# Mutating a helical minibinder against ribose-5-phosphate isomerase

The starting design was a 66-residue helical minibinder, modelled with its first two helices against a bacterial ribose-5-phosphate isomerase. All structures and binding effects described here were computed, and none was measured in the laboratory.

Target sequence: MKVYLGADHRGFNLKGKIKNWLSENKFSTDDLGAFSYDPNDDYPLFAEKVANSVSSDINKGLESRGIVICGSGVGVDIVANKFKHIRSGLALNLKQVAQARKDDDINVLSIPSDFMSEEAKEIVKIFLATPFSKEEKKIRRLKEIDEIENAKKF

Starting binder: GYVYSEETKQKVGLLLEIVADASPGSLDEKLEILADIIRATPESLAFLEETDSPEARAIVEAIRRR

Backbone model:
Amino acid sequence: MKVYLGADHRGFNLKGKIKNWLSENKFSTDDLGAFSYDPNDDYPLFAEKVANSVSSDINKGLESRGIVICGSGVGVDIVANKFKHIRSGLALNLKQVAQARKDDDINVLSIPSDFMSEEAKEIVKIFLATPFSKEEKKIRRLKEIDEIENAKKF
Amino acid sequence: GYVYSEETKQKVGLLLEIVADASPGSLDEKLEILADIIRATPESLAFLEETDSPEARAIVEAIRRR
Repeated sequence: MKVYLGADHRGFNLKGKIKNWLSENKFSTDDLGAFSYDPNDDYPLFAEKVANSVSSDINKGLESRGIVICGSGVGVDIVANKFKHIRSGLALNLKQVAQARKDDDINVLSIPSDFMSEEAKEIVKIFLATPFSKEEKKIRRLKEIDEIENAKKF
Repeated sequence: GYVYSEETKQKVGLLLEIVADASPGSLDEKLEILADIIRATPESLAFLEETDSPEARAIVEAIRRR
């Protein structure tokens, strides 16, 4: 399973730590930037690259994950959720991320680097290791989300 | 693989690392989270029950504490 990484300057160092840790654990990763610390960069570019890559893989019948990082995590989460097939979740803690995987089949994880550093590694482990529950009620709710997405007016 | 996919082994391995790295003060809470994940994952539970390690035994015990 491929993992795409993206962060603005505020998430840059944390992205590097996550990338190294994923490499140590034999995950196939693709770092989509930022590639250097630039305090003037803007998070939407990096979230777009990640979300588009995950969305493209879904269209090809491939399973992948995205991890997007900015200061609050909110901005990259907003951007990721504008892409077809993307269900991005803003990380709060281990339990909440496990629930988001089981219940909502999130395929992109948004990490708030201003509020999370030591926990990020464990949250990423939970995100990558927790399956979607596939309960009938949860599948029905995902279909309802897909219908909203397909009916977009804008 | 035969009984267990490489993906299942890799994912369970991530969960075992969380137990191994947990501080004593956070261990019980983390074990409950991991137990819930494994309960929902029959192949991972089977693999975990065959894994001979202190970390695997801790998760299995948390599952059975129900």

On binder helix 1, Q10, K11, L14, L15 and I18 lay along a target surface running from N25 and F27 to K125, I126 and A129, while E17 and D21 formed salt bridges with target K125. On helix 2, K30 paired with target E122, I33 rested on target L94 and K95, and I37 on target A98, I126 and T130. Binder T41, in the following loop, touched target P131.

Each trial mutated the best design so far, called the template.

## E7F+L15D+I37V

Set against the template, E7F+L15D+I37V was predicted to bind far more weakly. No reliable pose emerged, so the new contacts were unknown. Binder E7 had sat near the like-charged target E63, and I37 on a mostly nonpolar patch. L15D put a charge where leucine had covered target A129, a plausible cost that this trial did not isolate.

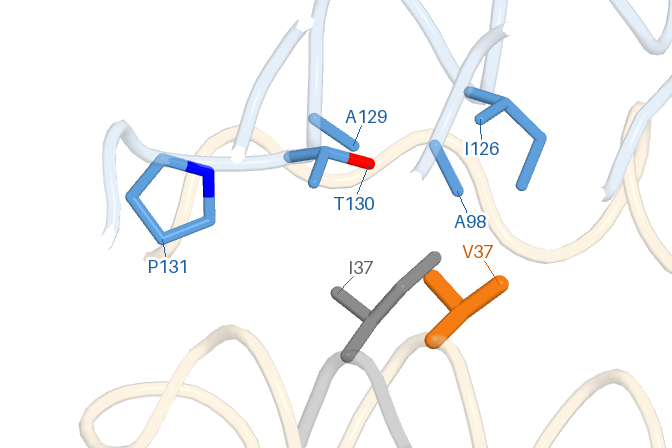
I37V, laid onto the earlier design's pose near target A98, I126 and T130, with the old side chain gray, the new one orange and target residues blue. Throughout, dashed lines are the polar contacts of just the one model drawn; only those that persist from model to model count as bonds in the text.

## I37L

Introducing I37L loosened predicted binding. Leucine kept target I126 and T130 but traded A98 for P131, and binder I18 lost its contact with target I126. The two side chains are the same size, so the shifted branch point probably fitted this patch less well.

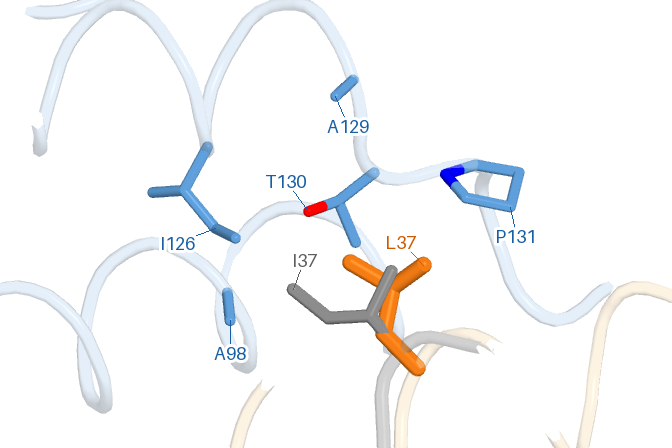
I37L among target A98, I126, T130 and P131.

## K11R+T41V+E49R

With K11R+T41V+E49R, predicted binding held about steady. Binder R11 still lay on target A129 and added a hydrogen bond to its backbone. V41 touched target P131 as threonine had, and position 49, on helix 3, made no lasting contact. The extra bond brought no evident net gain, and the template stayed.

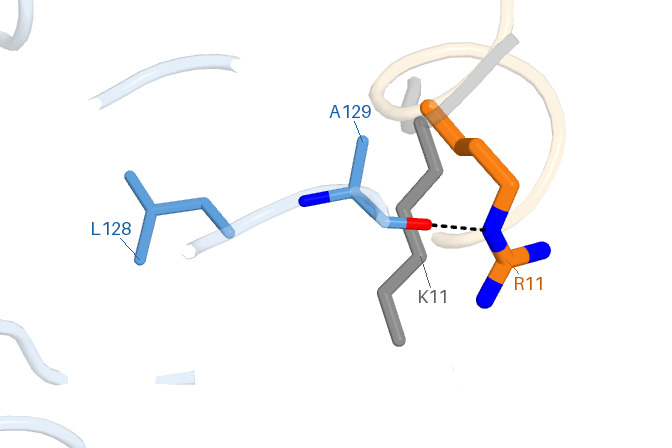
K11R beside target L128 and A129.

## K11R+I37V+A40D

K11R+I37V+A40D was likely to bind better than the template, by the prediction, and all three mutations were carried forward. Where alanine had made no lasting contact, binder D40 formed a salt bridge with target K102. R11 reached target P131 as well as A129, though it neared the positive target R65. The smaller V37 kept only target T130.

Elsewhere, binder L14 gained target L128, I18 gained target L94, and D36 made a backbone hydrogen bond to target K102. The helices may have settled more closely, but no one mutation could be credited.

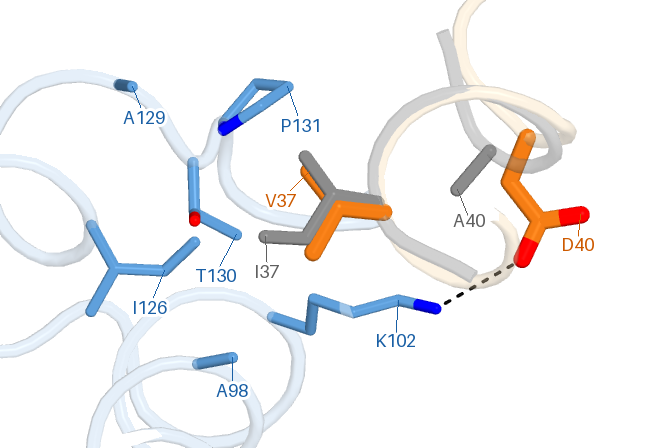
I37V and A40D near target A98, K102, I126 and T130.

## A58L

The A58L variant and the template were predicted to bind about equally. Position 58, on binder helix 4, had no steady contact with the target as either residue, so the added bulk presumably had nothing there to act on. It was not kept.

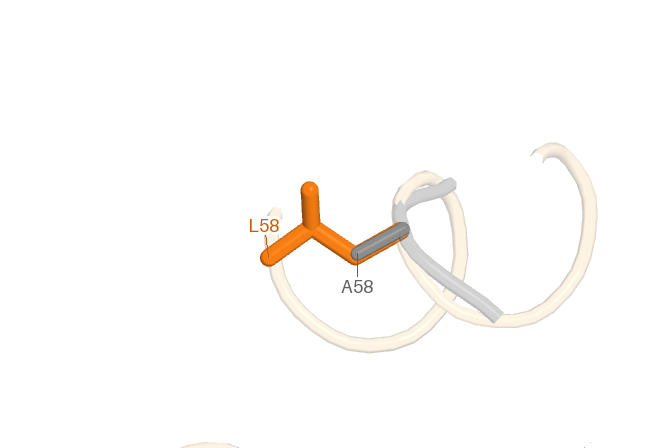
A58L, with no target residue close enough to draw.

## E17D

Introducing E17D left modelled binding about the same. The shorter aspartate on binder helix 1 still leaned on target K125 but lost the salt bridge. That bridge may have been worth little, perhaps because binder D21 also paired with this lysine. The template kept E17.

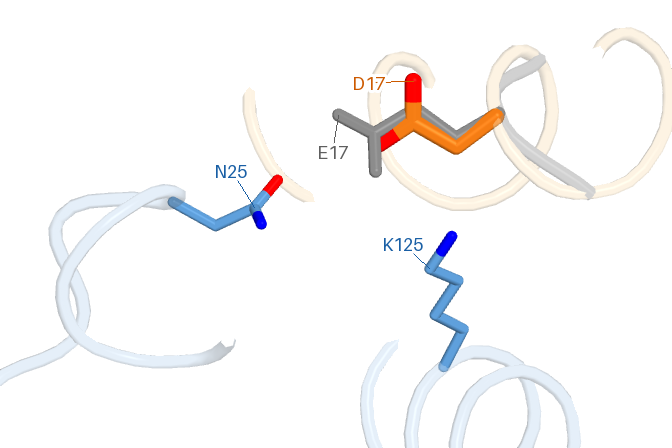
E17D beside target N25 and K125.

## Q10R

For Q10R, expected binding was essentially unchanged. Arginine preserved the contact with target F27 but gave up glutamine's hydrogen bond to the target N25 backbone. A long side chain against the ring seemed to be enough, and the template kept Q10.

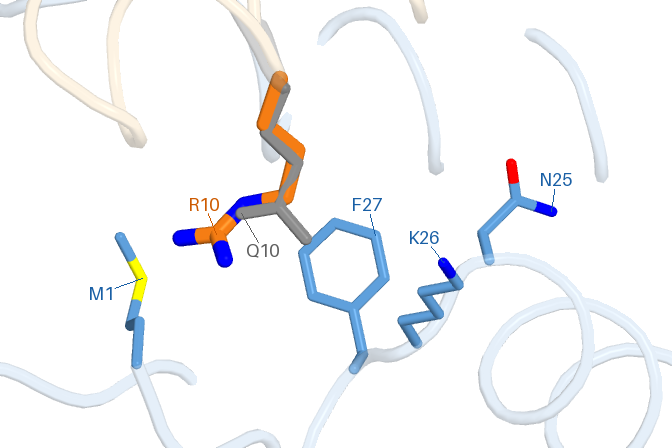
Q10R near target N25, K26 and F27.

## R11Q+L15V+K30M

R11Q+L15V+K30M had a much poorer predicted interface than the template. The shorter binder Q11 and V15 only grazed target A129, and Q11 scarcely reached target P131. M30 still lay against target L94 and E122 but, being uncharged, lost the salt bridge. Binder Q10 and E17 also shed contacts. Thinner packing and the missing charge pair could both have contributed.

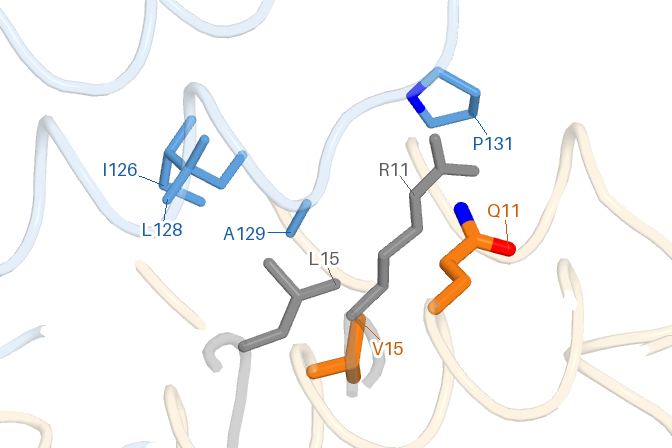
R11Q and L15V near target L128, A129 and P131.

## L14Q+L15Q+D21F

Compared with the template, L14Q+L15Q+D21F was computed to bind far more weakly, and no dependable pose was found. Binder L14 had been nestled among target N25, F27, K125, L128 and A129, with L15 also on A129. Glutamines made this nonpolar face polar, while F21 removed a charge partner of target K125. Any of these could have undermined docking.

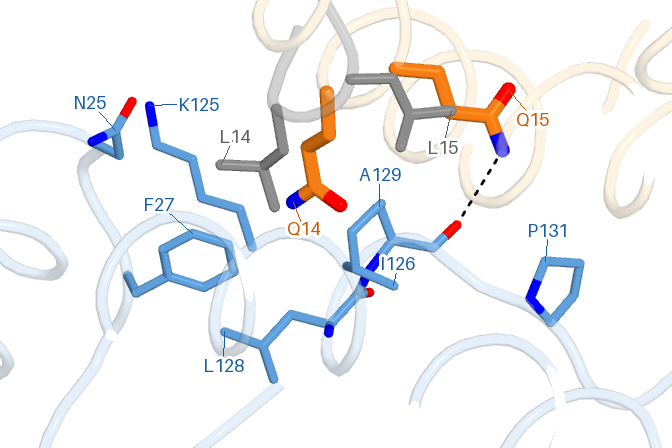
L14Q and L15Q near target F27, K125, L128 and A129.

## R11H+I18V+I33V

Bringing in R11H+I18V+I33V greatly loosened predicted binding. Binder V18, a carbon shorter than isoleucine, retained target K125 but lost L94 and I126. V33 kept target L94 and K95, and H11 exchanged target P131 for a hydrogen bond to the L128 backbone. The gap at position 18 was the likeliest cause, though it was not tested alone.

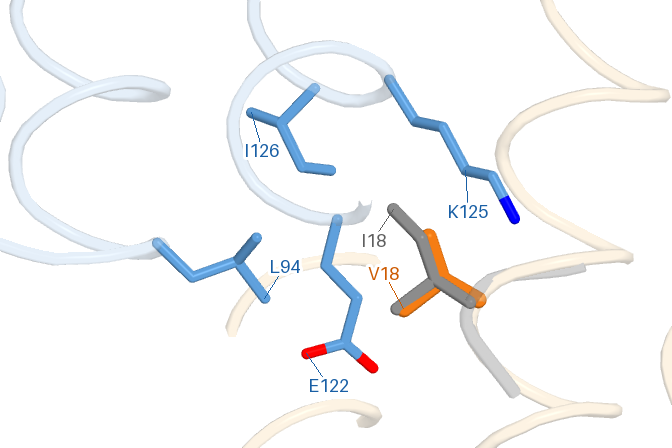
I18V facing target L94, E122, K125 and I126.

## L14M+L15F+E17A

With L14M+L15F+E17A, predicted binding deteriorated. Binder M14 kept most of leucine's neighbors, swapping target N25 for W21, and the larger F15 still reached only target A129. A17 could not form a salt bridge with target K125, although that loss had been tolerated with E17D. Binder I18 also slipped off target L94, suggesting that the reshaped helix face sat less snugly.

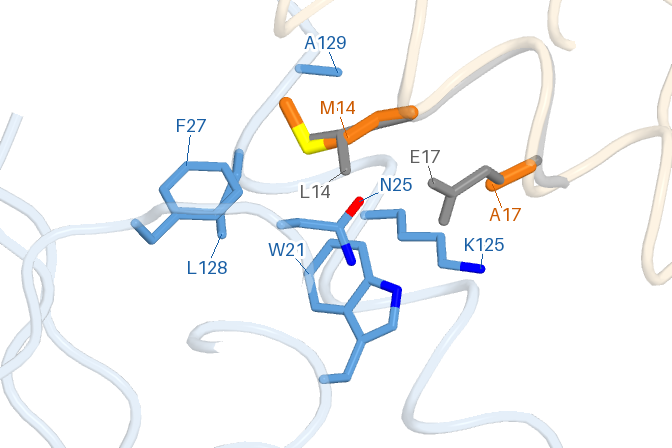
L14M and E17A near target W21, N25, F27 and K125.

## I18L+D21F+V37I

I18L+D21F+V37I was predicted to fall far short of the template. Binder L18 touched target E122 in place of L94 while keeping K125 and I126. F21 lost the salt bridge to target K125 and found no lasting contact. Restoring I37 added nothing to valine's contact with target T130, so the helix 1 changes seemed the more probable cause.

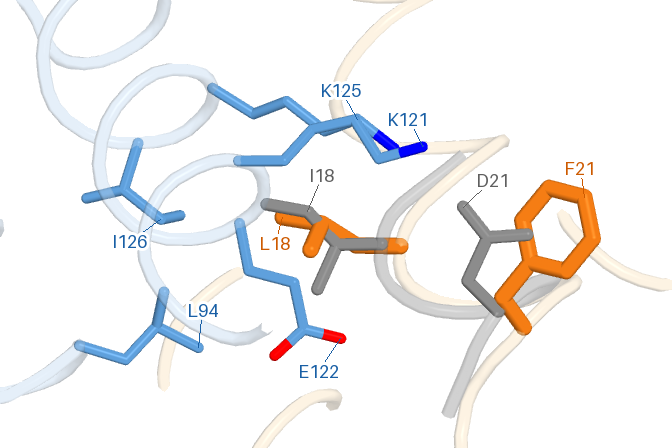
I18L and D21F near target L94, K121, E122 and K125.

## T8S

The T8S variant was predicted to bind more tightly, and it became the template. Neither residue at this helix 1 position held a contact with the target. Binder V37 gained target I126 and E7 moved away from target E63, but Q10 lost its hydrogen bond and L15 its packing on target A129. These mixed shifts did not clearly explain the gain.

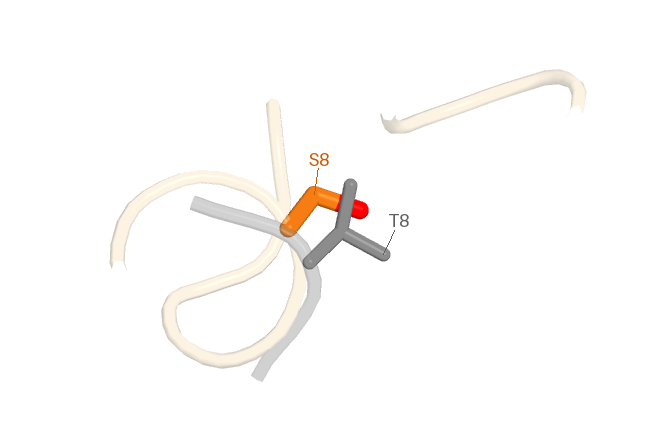
T8S, with no target residue within drawing range.

## L15D+D21I+L34P

Introducing L15D+D21I+L34P made predicted binding much looser and left no trustworthy pose. Binder L15 and L34 had only brushed the target, and D21 had paired with target K125. Besides removing that pair, the mutations placed a charge on a nonpolar face and a proline within helix 2, so the binder's own fold may have suffered.

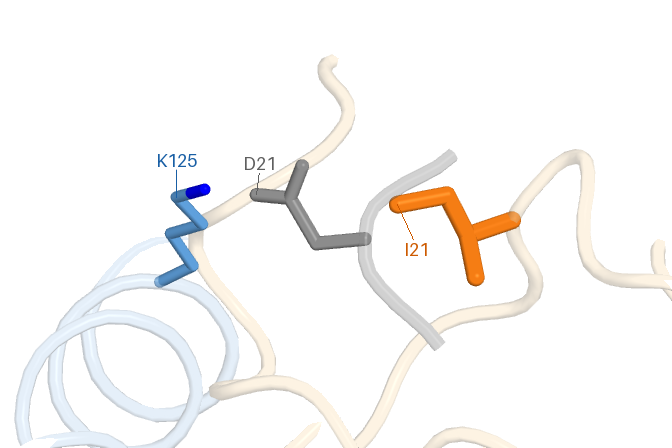
D21I, laid onto the earlier design's pose beside target K125.

## I18L+I33E+T41I

For I18L+I33E+T41I, expected binding deteriorated sharply. Binder L18 kept target E122 and K125 but lost L94 and I126, and binder K30 lost L94 too. E33 stayed against target L94 and K95, bringing a charge beside the leucine without forming a salt bridge to the lysine. I41 still touched target P131. Poorer nonpolar cover of target L94 was a plausible explanation.

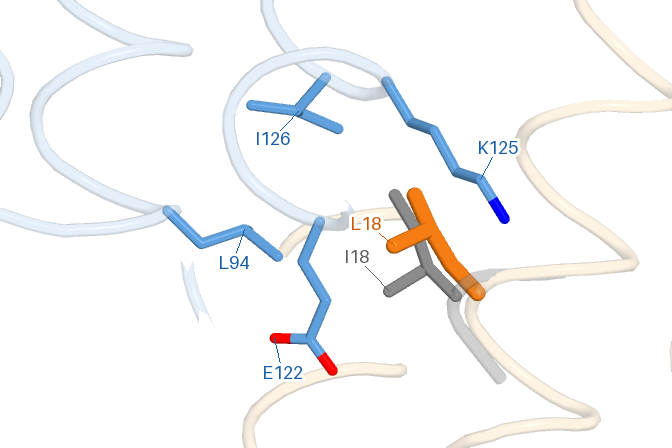
I18L facing target L94, E122, K125 and I126.

## D36G

D36G was modelled as binding about as well as the template. This helix 2 residue bonded to target K102 through its backbone, and glycine kept that hydrogen bond. The aspartate side chain thus appeared dispensable, but the template was left unchanged.

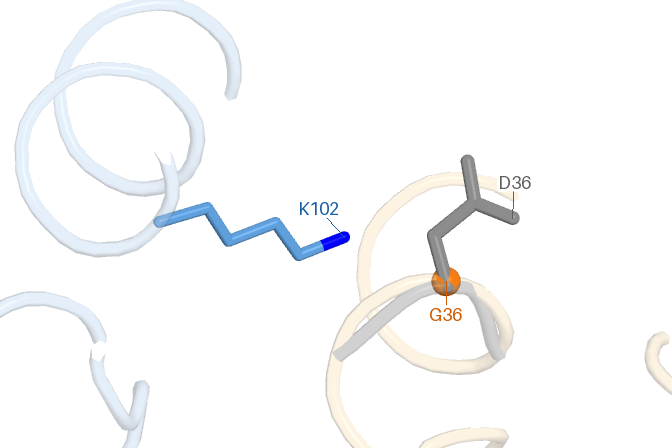
D36G beside target K102.

## L14V+I18L+I33V

Against the template, L14V+I18L+I33V bound more weakly in the prediction. The smaller binder V14 held target W21, K125 and A129 but no longer reached F27 or L128. L18 again lost target L94 and I126. V33 picked up target I126, which apparently did not make up for the thinner packing along helix 1.

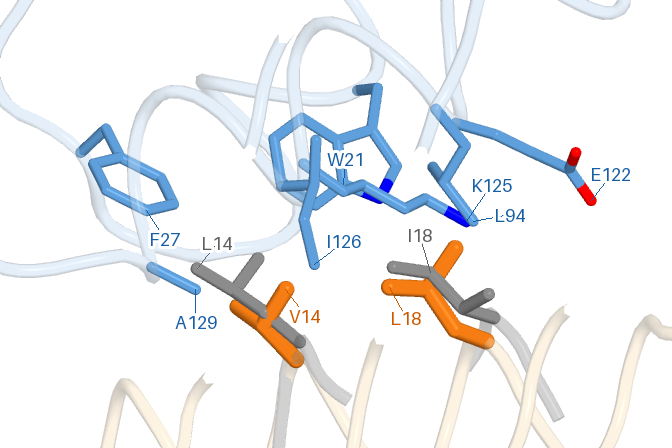
L14V and I18L near target F27, L94, K125 and I126.

## E17D+D36G+I63V

Adding E17D+D36G+I63V tightened predicted binding, and this variant became the template. Binder D17 kept the salt bridge with target K125 this time, and hydrogen-bonded to target N25 where glutamate had bonded to W21. G36 retained its backbone bond to target K102, and position 63, on helix 4, had no steady contact. Binder Q10 gained a bond to the target K26 backbone, and L15 returned to target A129.

E17D, on an earlier template, and D36G had each been neutral alone. The gain could have come from the combination or indirectly from I63V.

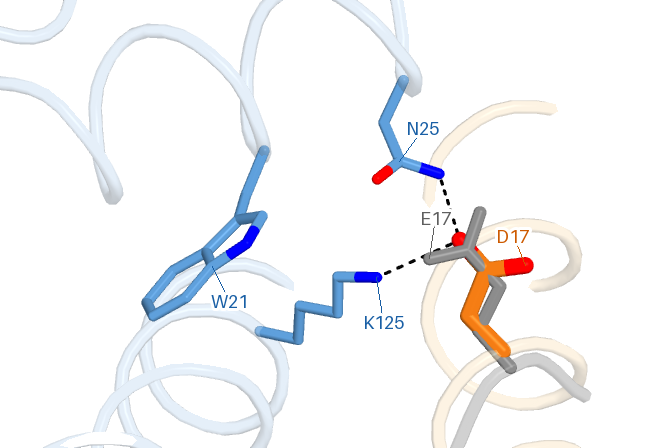
E17D near target W21, N25 and K125.

## R11F+G36W+V37H

With R11F+G36W+V37H, predicted binding dropped steeply and no convincing pose remained. Binder F11 lacked the side-chain donors with which arginine could bond to the target A129 backbone. W36 added a large ring near target K102, and H37 put a polar one where valine had fitted against target I126 and T130. Crowding was plausible, but the individual effects were unresolved.

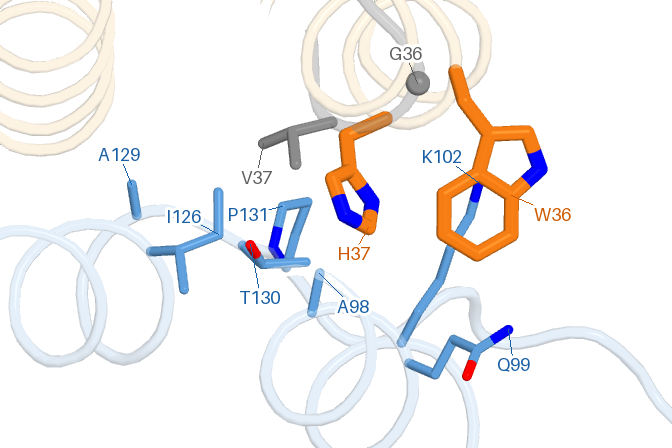
V37H and G36W near target A98, K102, I126 and T130.

## The final design

The best design overall carried T8S+K11R+E17D+D36G+I37V+A40D+I63V. It had a confidently modelled interface and was predicted to bind far better than the start. Binder D21 now paired with target K121, and D40's salt bridge was no longer among the steady contacts.

Final binder: GYVYSEESKQRVGLLLDIVADASPGSLDEKLEILAGVIRDTPESLAFLEETDSPEARAIVEAVRRR

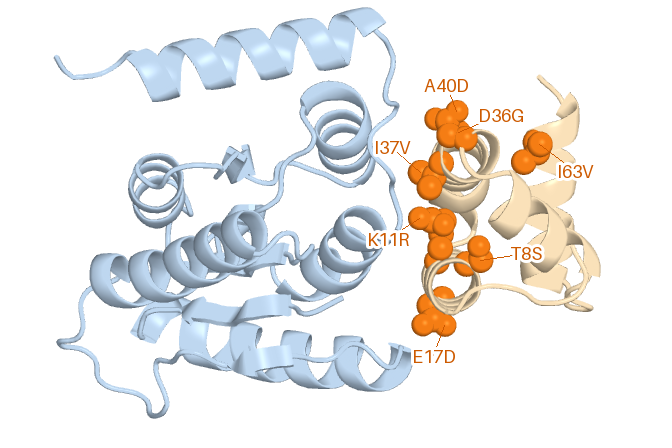
The final complex, with the target pale blue, the binder pale orange and side chains that differ from the start as orange spheres.

## What the target wants from a binder

The predictions favored a closely fitted nonpolar center: binder L14 against target F27, L128 and A129, L15 on A129, I18 spanning target L94 and I126, and I33 on L94 and K95. Every variant that changed one of these fared worse, although always alongside other mutations. Every replacement of I18 lost target L94. At binder position 37, beside target I126 and T130, the models favored a beta-branched residue, with valine in the best design and leucine worse than isoleucine.

Around that center, they favored complementary charges: acids at binder 17 and 21 facing target K125 and K121, and lysine at 30 facing target E122. Binder 11 suited arginine or lysine, long enough to lie on target A129. Positions 10, 36 and 58 tolerated the single substitutions tried, while the gain from T8S suggested that residues outside the contact surface could matter too.

The predictions argued against shortened, polar or charged side chains in the nonpolar center, hydrophobic replacements for D21, proline in helix 2, and large rings at 36 and 37, with the caution that these were all tested in combination.